# A helical minibinder against a TACK group DNA polymerase beta domain

The surface covered by this minibinder ran from a partly hydrophobic helix, across exposed strands and loops bearing a cluster of aspartates, to a helical edge with aromatic and charged side chains. It belongs to a DNA polymerase beta domain protein region from the TACK group.

Target sequence: MGELRRLAQELGAVVYLFGSYARGDFVLDSDVDIVVVSKRFEGVGYLDRVAAVRALLPPDIGFDVIALTPGEFEERLGSSFYKEISKYWIKIEP

The 64-residue binder met this surface with two helices.

Starting binder: PTREERRMRGLRAVEDLVHPLAKPIMPEIERRYGPSQEQSEIINMLVFRILRRILWPILARLMQ

A model of the two together, with the target as the first chain:
Amino acid sequence: MGELRRLAQELGAVVYLFGSYARGDFVLDSDVDIVVVSKRFEGVGYLDRVAAVRALLPPDIGFDVIALTPGEFEERLGSSFYKEISKYWIKIEP
Amino acid sequence: PTREERRMRGLRAVEDLVHPLAKPIMPEIERRYGPSQEQSEIINMLVFRILRRILWPILARLMQ
């Protein structure tokens, strides 16, 4: 949790935790699934966004990253994937 | 260097390699299968996961 708050602060982002860590059914080697939403990704290629996020995270935890602008995030909320994870995700703000 | 310091160096090396390895993979998937933007974002997440899981055992041995 502290690492994700630092990430949110560094990028001016909102971080949404989903998957097993958000549901509470994780095991020791489970990946940590996150959506990172930041205006700073505007005009940035998708792979470069993901690289920037991963550079700010500790390498000893398996983070799975989706990196979106606020506009992209709003567009995604209607999809079945986001409708499902939004039922239980944890919102982490700066 | 301590064992923990070597481990963290190896983990950082894995992270440094994942992006350049994913870079040729994602355009080819996009070309072959025509995924939506959302599908590409999820596929990218999975590609990075797989690359990390493949690379770590290899690099852990090389860094011993």
């Amino acid at each position: 949790m502290g690492e994700l708050r630092r990430l949110a602060q560094e990028l001016g982002a909102v971080v949404y935790l989903f998957g097993s860590y958000a549901r509470g059914d994780f095991v020791l080697d489970s990946d940590v699934d996150i959506v990172v939403v930041s205006k700073r990704f505007e005009g940035v290629g998708y792979l470069d966004r993901v690289a920037a996020v991963r550079a700010l995270l500790p390498p000893d935890i398996g983070f799975d990253v989706i990196a979106l602008t606020p506009g992209e995030f709003e567009e995604r909320l209607g999809s079945s994937f986001y409708k499902e994870i939004s039922k239980y995700w944890i919102k982490i703000e700066p | 260097p301590t064992r923990e310091e070597r481990r963290m160096r190896g983990l950082r090396a894995v992270e440094d390699l994942v992006h350049p390895l994913a870079k040729p993979i994602m355009p080819e998937i996009e070309r072959r299968y025509g995924p939506s933007q959302e599908q590409s974002e999820i596929i990218n997440m999975l590609v990075f996961r797989i690359l990390r899981r493949i690379l770590w055992p290899i690099l852990a041995r090389l860094m011993q």

All structures and changes in binding described here came from a computational model judging predicted interfaces, and none was measured. Each design mutated the parent, meaning the best binder up to that point.

## 1. Ala22Leu

Ala22Leu ranked far worse than the starting binder. Ala22, in helix 1, had only grazed the target's Leu47, and with leucine the binder could not be placed reliably. There may have been too little room for the larger side chain.

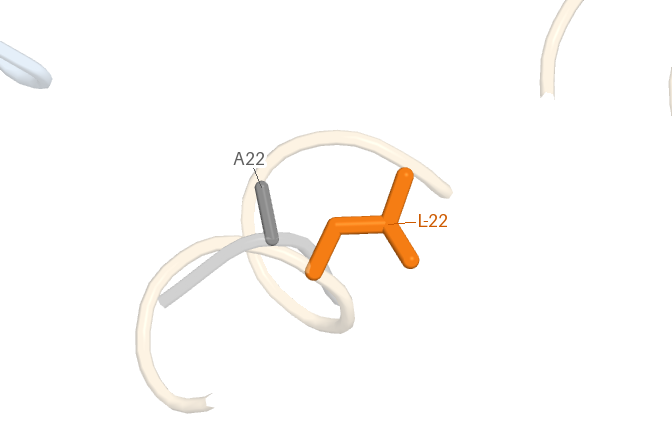
Ala22Leu, with the old side chain gray and the new one orange; target residues, blue in other close-ups, lie too far away to appear. Dashes in these pictures mark polar contacts in a single prediction; only those that persist from model to model count as bonds in the text.

## 2. Glu41Tyr/Ile42Trp

Glu41Tyr/Ile42Trp was expected to hurt binding severely. In the parent's helix 2, Glu41 lay against the target's Tyr46 and Leu68 and paired with its Arg76, while Ile42 touched target Phe81. No convincing complex emerged, perhaps because of the added bulk or the missing charge.

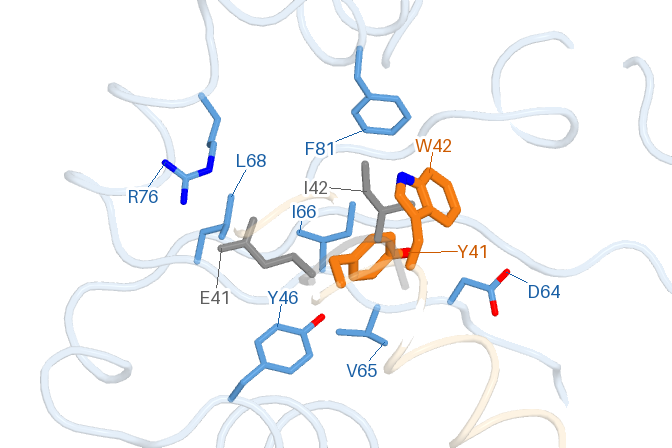
Glu41Tyr/Ile42Trp among target residues including Tyr46, Leu68, Arg76 and Phe81.

## 3. Leu11Asn/Arg53Asn

The Leu11Asn/Arg53Asn design ranked far lower than the parent. Leu11 in helix 1 had covered the target's loop at Pro59 and Asp60, and Arg53 in helix 2 had formed a salt bridge with target Asp31. Asparagine offers neither a hydrophobic surface nor a charge, and either loss might explain why the binder's position became uncertain.

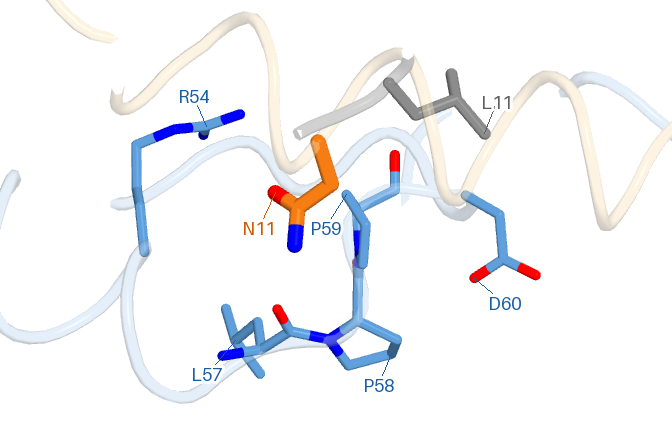
Leu11Asn, laid onto the parent's pose, near target Arg54, Pro59 and Asp60.

## 4. Arg53Lys

Arg53Lys ranked about level with the parent and was not kept. Lysine only brushed target Asp31, where arginine had made a salt bridge, suggesting that this ion pair contributed little.

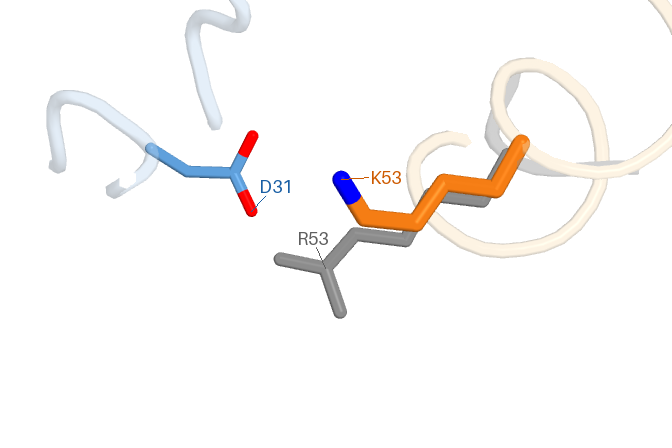
Arg53Lys beside target Asp31.

## 5. Phe48Asp

With Phe48Asp, the binder ranked much worse. The helix 2 phenylalanine had rested on Leu47, Val50 and Arg54 of a target helix, and the mutant had no dependable docking arrangement. A short carboxylate would probably be costly to strip of water beside this partly nonpolar patch.

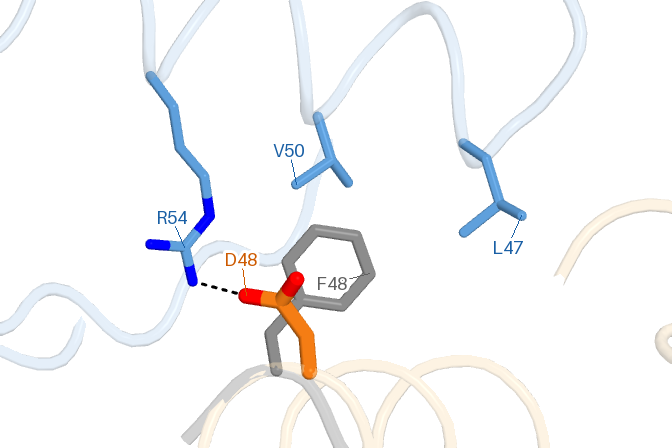
Phe48Asp facing target Leu47, Val50 and Arg54.

## 6. Arg52Tyr

Arg52Tyr ranked far lower. Although close to the target's like-charged Arg54, this helix 2 arginine had formed salt bridges with target Asp31 and Asp64 and a hydrogen bond to the backbone of Phe63. Tyrosine cannot pair charges in this way, a plausible reason why no reliable complex was predicted.

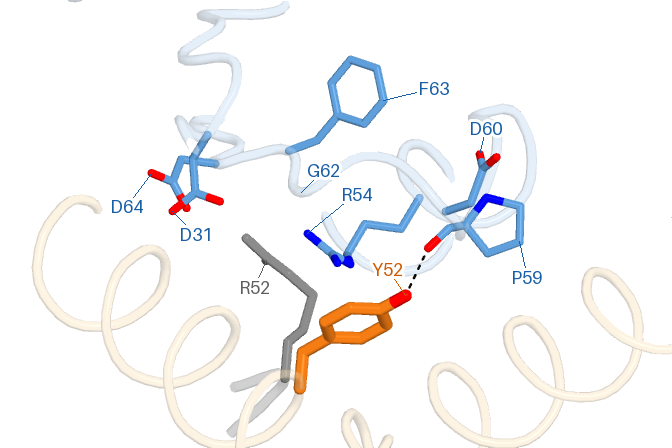
Arg52Tyr with target Asp31, Arg54, Phe63 and Asp64.

## 7. Glu38Tyr/Met45Leu

Together, Glu38Tyr/Met45Leu were expected to hurt greatly. On helix 2, Glu38 had lain against target Arg76 and Tyr82 and hydrogen-bonded to Ser79, while Met45 reached the target strand at Asp64 and Ile66. The mutant's placement was uncertain. Tyrosine may have disrupted the polar contact, or branched leucine may have fitted less well than flexible methionine.

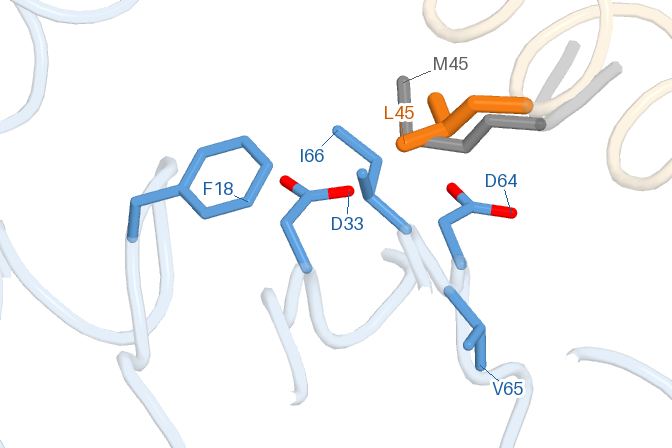
Met45Leu near target Phe18, Asp64 and Ile66.

## 8. Trp56Arg

Trp56Arg ranked higher and became the new parent. The tryptophan in helix 2 had no consistent contact, whereas arginine hydrogen-bonded to the backbone of target Pro59. A long hydrogen-bond donor suits an exposed loop carbonyl. That gain apparently outweighed the loss of binder Arg12's bond to the target's Leu57 backbone and of binder Arg52's packing against target Arg54.

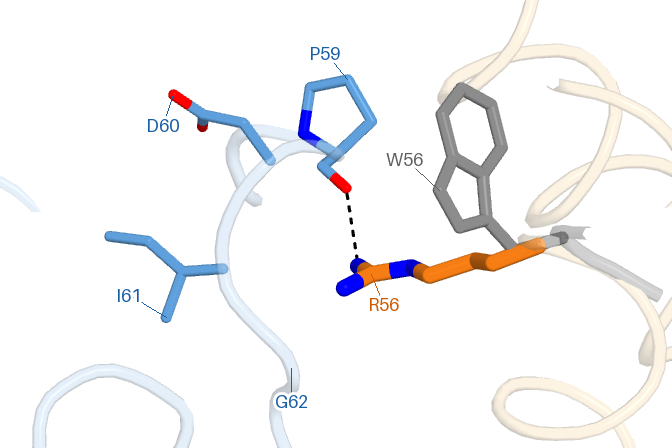
Trp56Arg beside target Pro59, Asp60, Ile61 and Gly62.

## 9. Phe48Gln/Pro57Ser

Phe48Gln/Pro57Ser was expected to help, and both mutations were carried forward. Gln48 exchanged the ring's nonpolar contacts for a hydrogen bond to target Arg54. Being longer than aspartate and neutral, it may have reached that partner without burying a charge. Binder position 57 made no lasting contact either way, but removing proline could have steadied helix 2, so neither mutation can take sole credit.

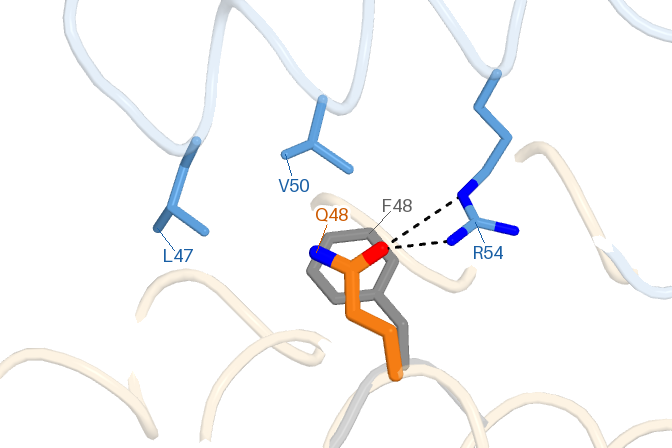
Phe48Gln opposite target Leu47, Val50 and Arg54.

## 10. Arg9Ile/Gln37Gly

Arg9Ile/Gln37Gly ranked worse and was dropped. Before and after, position 9 in helix 1 had no regular partner, and position 37 in helix 2 only skimmed target Arg76. The contacts did not explain the result, though glycine can destabilize a helix.

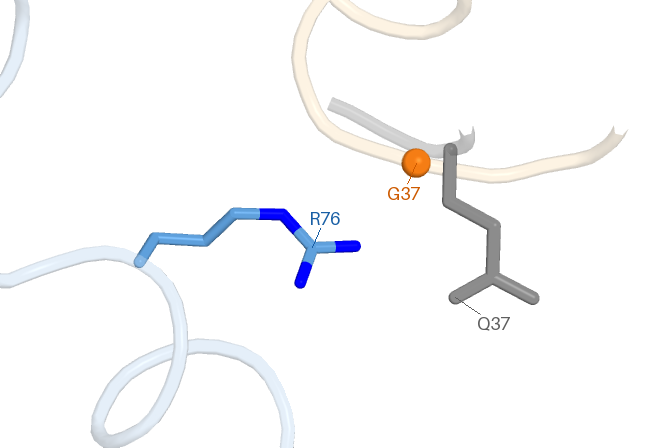
Gln37Gly near target Arg76.

## 11. Glu15Arg/Pro20Val

With Glu15Arg/Pro20Val, the design ranked better and replaced the parent. Glu15 had formed a salt bridge with target Arg54 and touched Pro59, whereas Arg15 simply lay against Arg54. Arginines can stack, but giving up an ion pair is no obvious gain. Position 20 had no stable contact in either form, so the benefit may instead have come from relieving helix 1 of a proline.

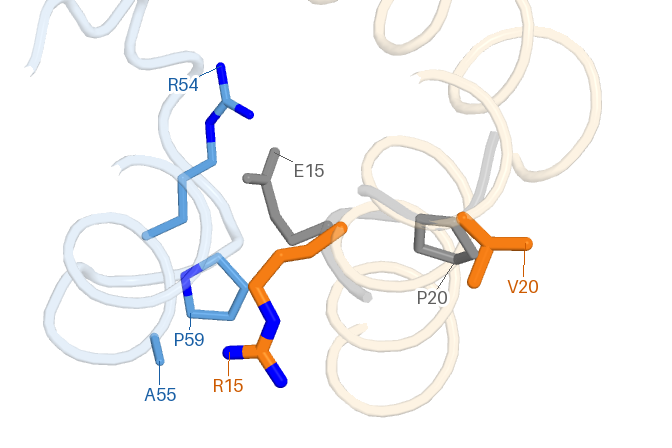
Glu15Arg/Pro20Val with target Arg54, Ala55 and Pro59.

## 12. Gln37Glu/Gln48Ser

Gln37Glu/Gln48Ser ranked much lower than its parent. Gln48 had both hydrogen-bonded to and leaned on target Arg54, which serine scarcely reached. Glu37 replaced a glancing contact with target Arg76 by a negative charge near target Glu72, and binder Glu38 lost its contact with Tyr82. Both short reach and repulsion could have contributed.

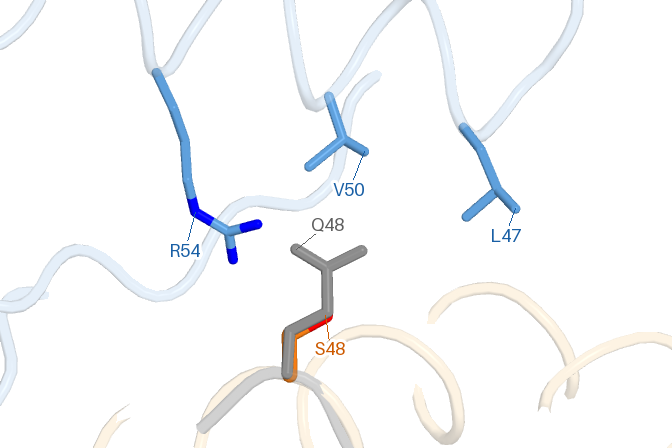
Gln48Ser with target Leu47, Val50 and Arg54.

## 13. Arg15Gln/Arg49Tyr

The pair Arg15Gln/Arg49Tyr was expected to hurt. Gln15 traded packing against target Arg54 for a hydrogen bond to its backbone. In helix 2, Arg49 had made salt bridges to target Asp31, Asp33 and Asp64, but tyrosine merely rested on Asp31, and binder Arg53 lost its salt bridge too. Poorer pairing with the acidic cluster seemed the likelier cause, though it was not isolated.

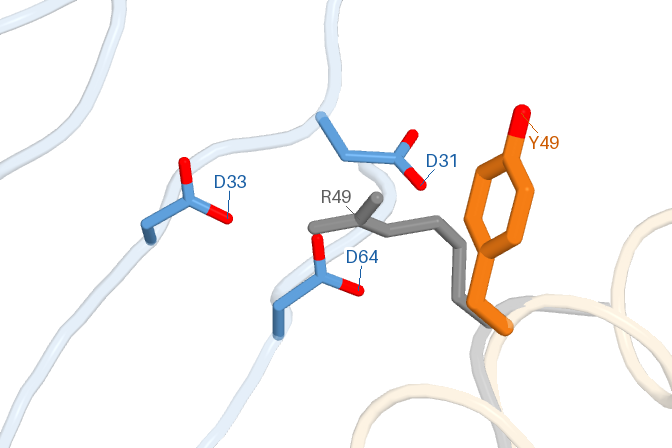
Arg49Tyr facing target Asp31, Asp33 and Asp64.

## 14. Glu38Gln/Arg52Asn

Glu38Gln/Arg52Asn ranked far worse. Glu38 had sat by target Arg76, Ser79 and Tyr82, and Arg52 had bridged target Asp31 and Asp64. With neutral amides at both positions, the binder found no trustworthy placement, consistent with a need for complementary charge at one or both sites.

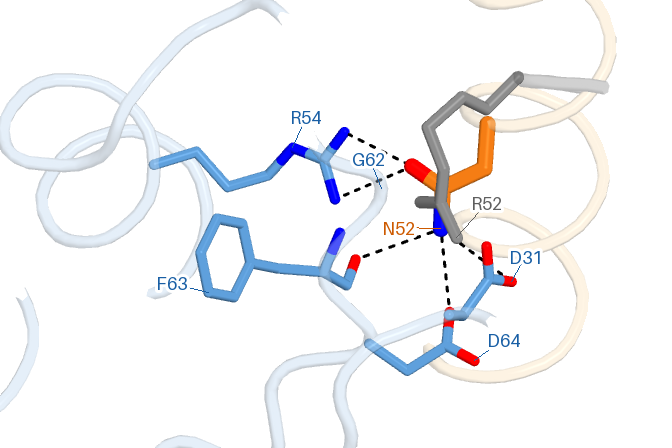
Arg52Asn near target Asp31, Phe63 and Asp64.

## 15. Arg52Gly/Arg53Leu

Arg52Gly/Arg53Leu was expected to hurt badly. Neither new residue kept hold of the target, so their salt bridges to the acidic cluster vanished, as did binder Arg56's bond to target Pro59. Binder Lys23 gained contacts with target Leu47 and Asp48, evidently too little to compensate. Given the earlier single mutations, losing Arg52 probably mattered more.

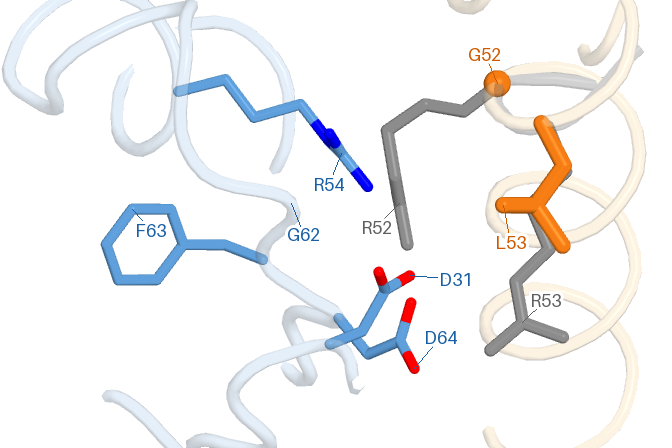
Arg52Gly/Arg53Leu with target Asp31, Gly62, Phe63 and Asp64.

## 16. Glu38Gly/Glu41Lys

The Glu38Gly/Glu41Lys design ranked far lower. Gly38 lost the contacts with target Ser79 and Tyr82 and hardly met Arg76. Lys41 still touched target Tyr46 but gave up Leu68 and the Arg76 salt bridge. Any relief from removing an acid near target Glu72 apparently fell short of these losses.

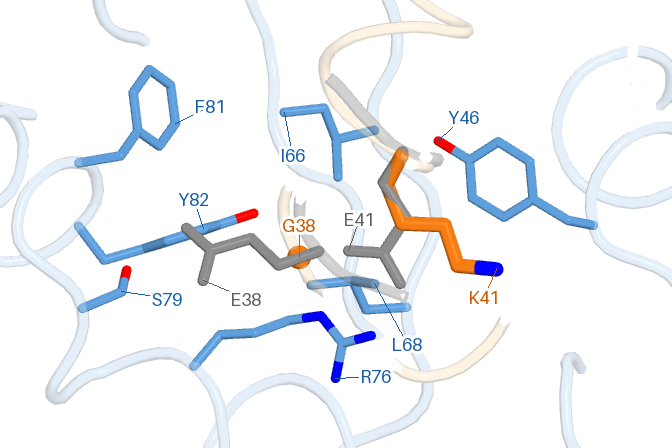
Glu38Gly/Glu41Lys among target Tyr46, Leu68, Arg76, Ser79 and Tyr82.

## The resulting binder and the target's preferences

Design 11 was the best overall. Carrying Glu15Arg/Pro20Val/Phe48Gln/Trp56Arg/Pro57Ser, it ranked far higher than the start and had a confidently predicted interface.

Final binder: PTREERRMRGLRAVRDLVHVLAKPIMPEIERRYGPSQEQSEIINMLVQRILRRILRSILARLMQ

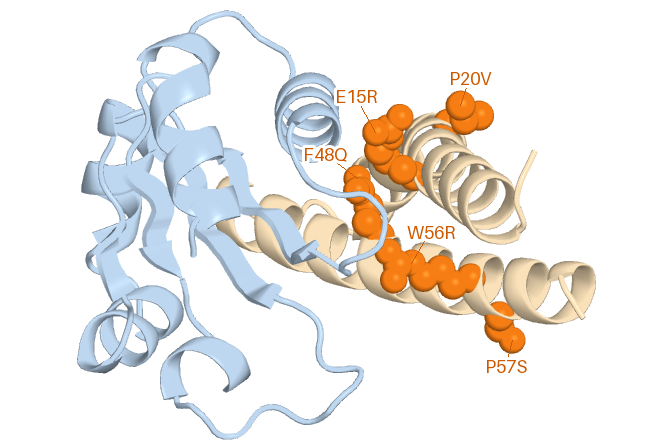
The final complex, with the target pale blue, the binder pale orange and the mutated side chains as orange spheres.

The predictions favored a helix 2 whose charges complemented the target: arginines at binder positions 49 and 52 for the aspartate cluster, and glutamates at 38 and 41 beside target Arg76. They also favored Arg56, which in the final complex bonded to the backbone of target Pro59 and Ile61, and a long, neutral, polar residue at 48 to reach target Arg54. Position 53 tolerated lysine.

Around these, the best design kept nonpolar contacts: binder Met8 and Leu11 on the target's Pro59 loop, Met26 on Leu47, Ile42 on Phe81 and Met45 on Ile66. Replacing the helical prolines at 20 and 57 accompanied gains, though only alongside other mutations. The predictions argued against leucine at 22, aspartate at 48 and losing Arg52. Less directly, through paired mutations, they disfavored serine at 48, bulky aromatics at 41 and 42, and giving up Leu11, Arg49 or the glutamates facing target Arg76.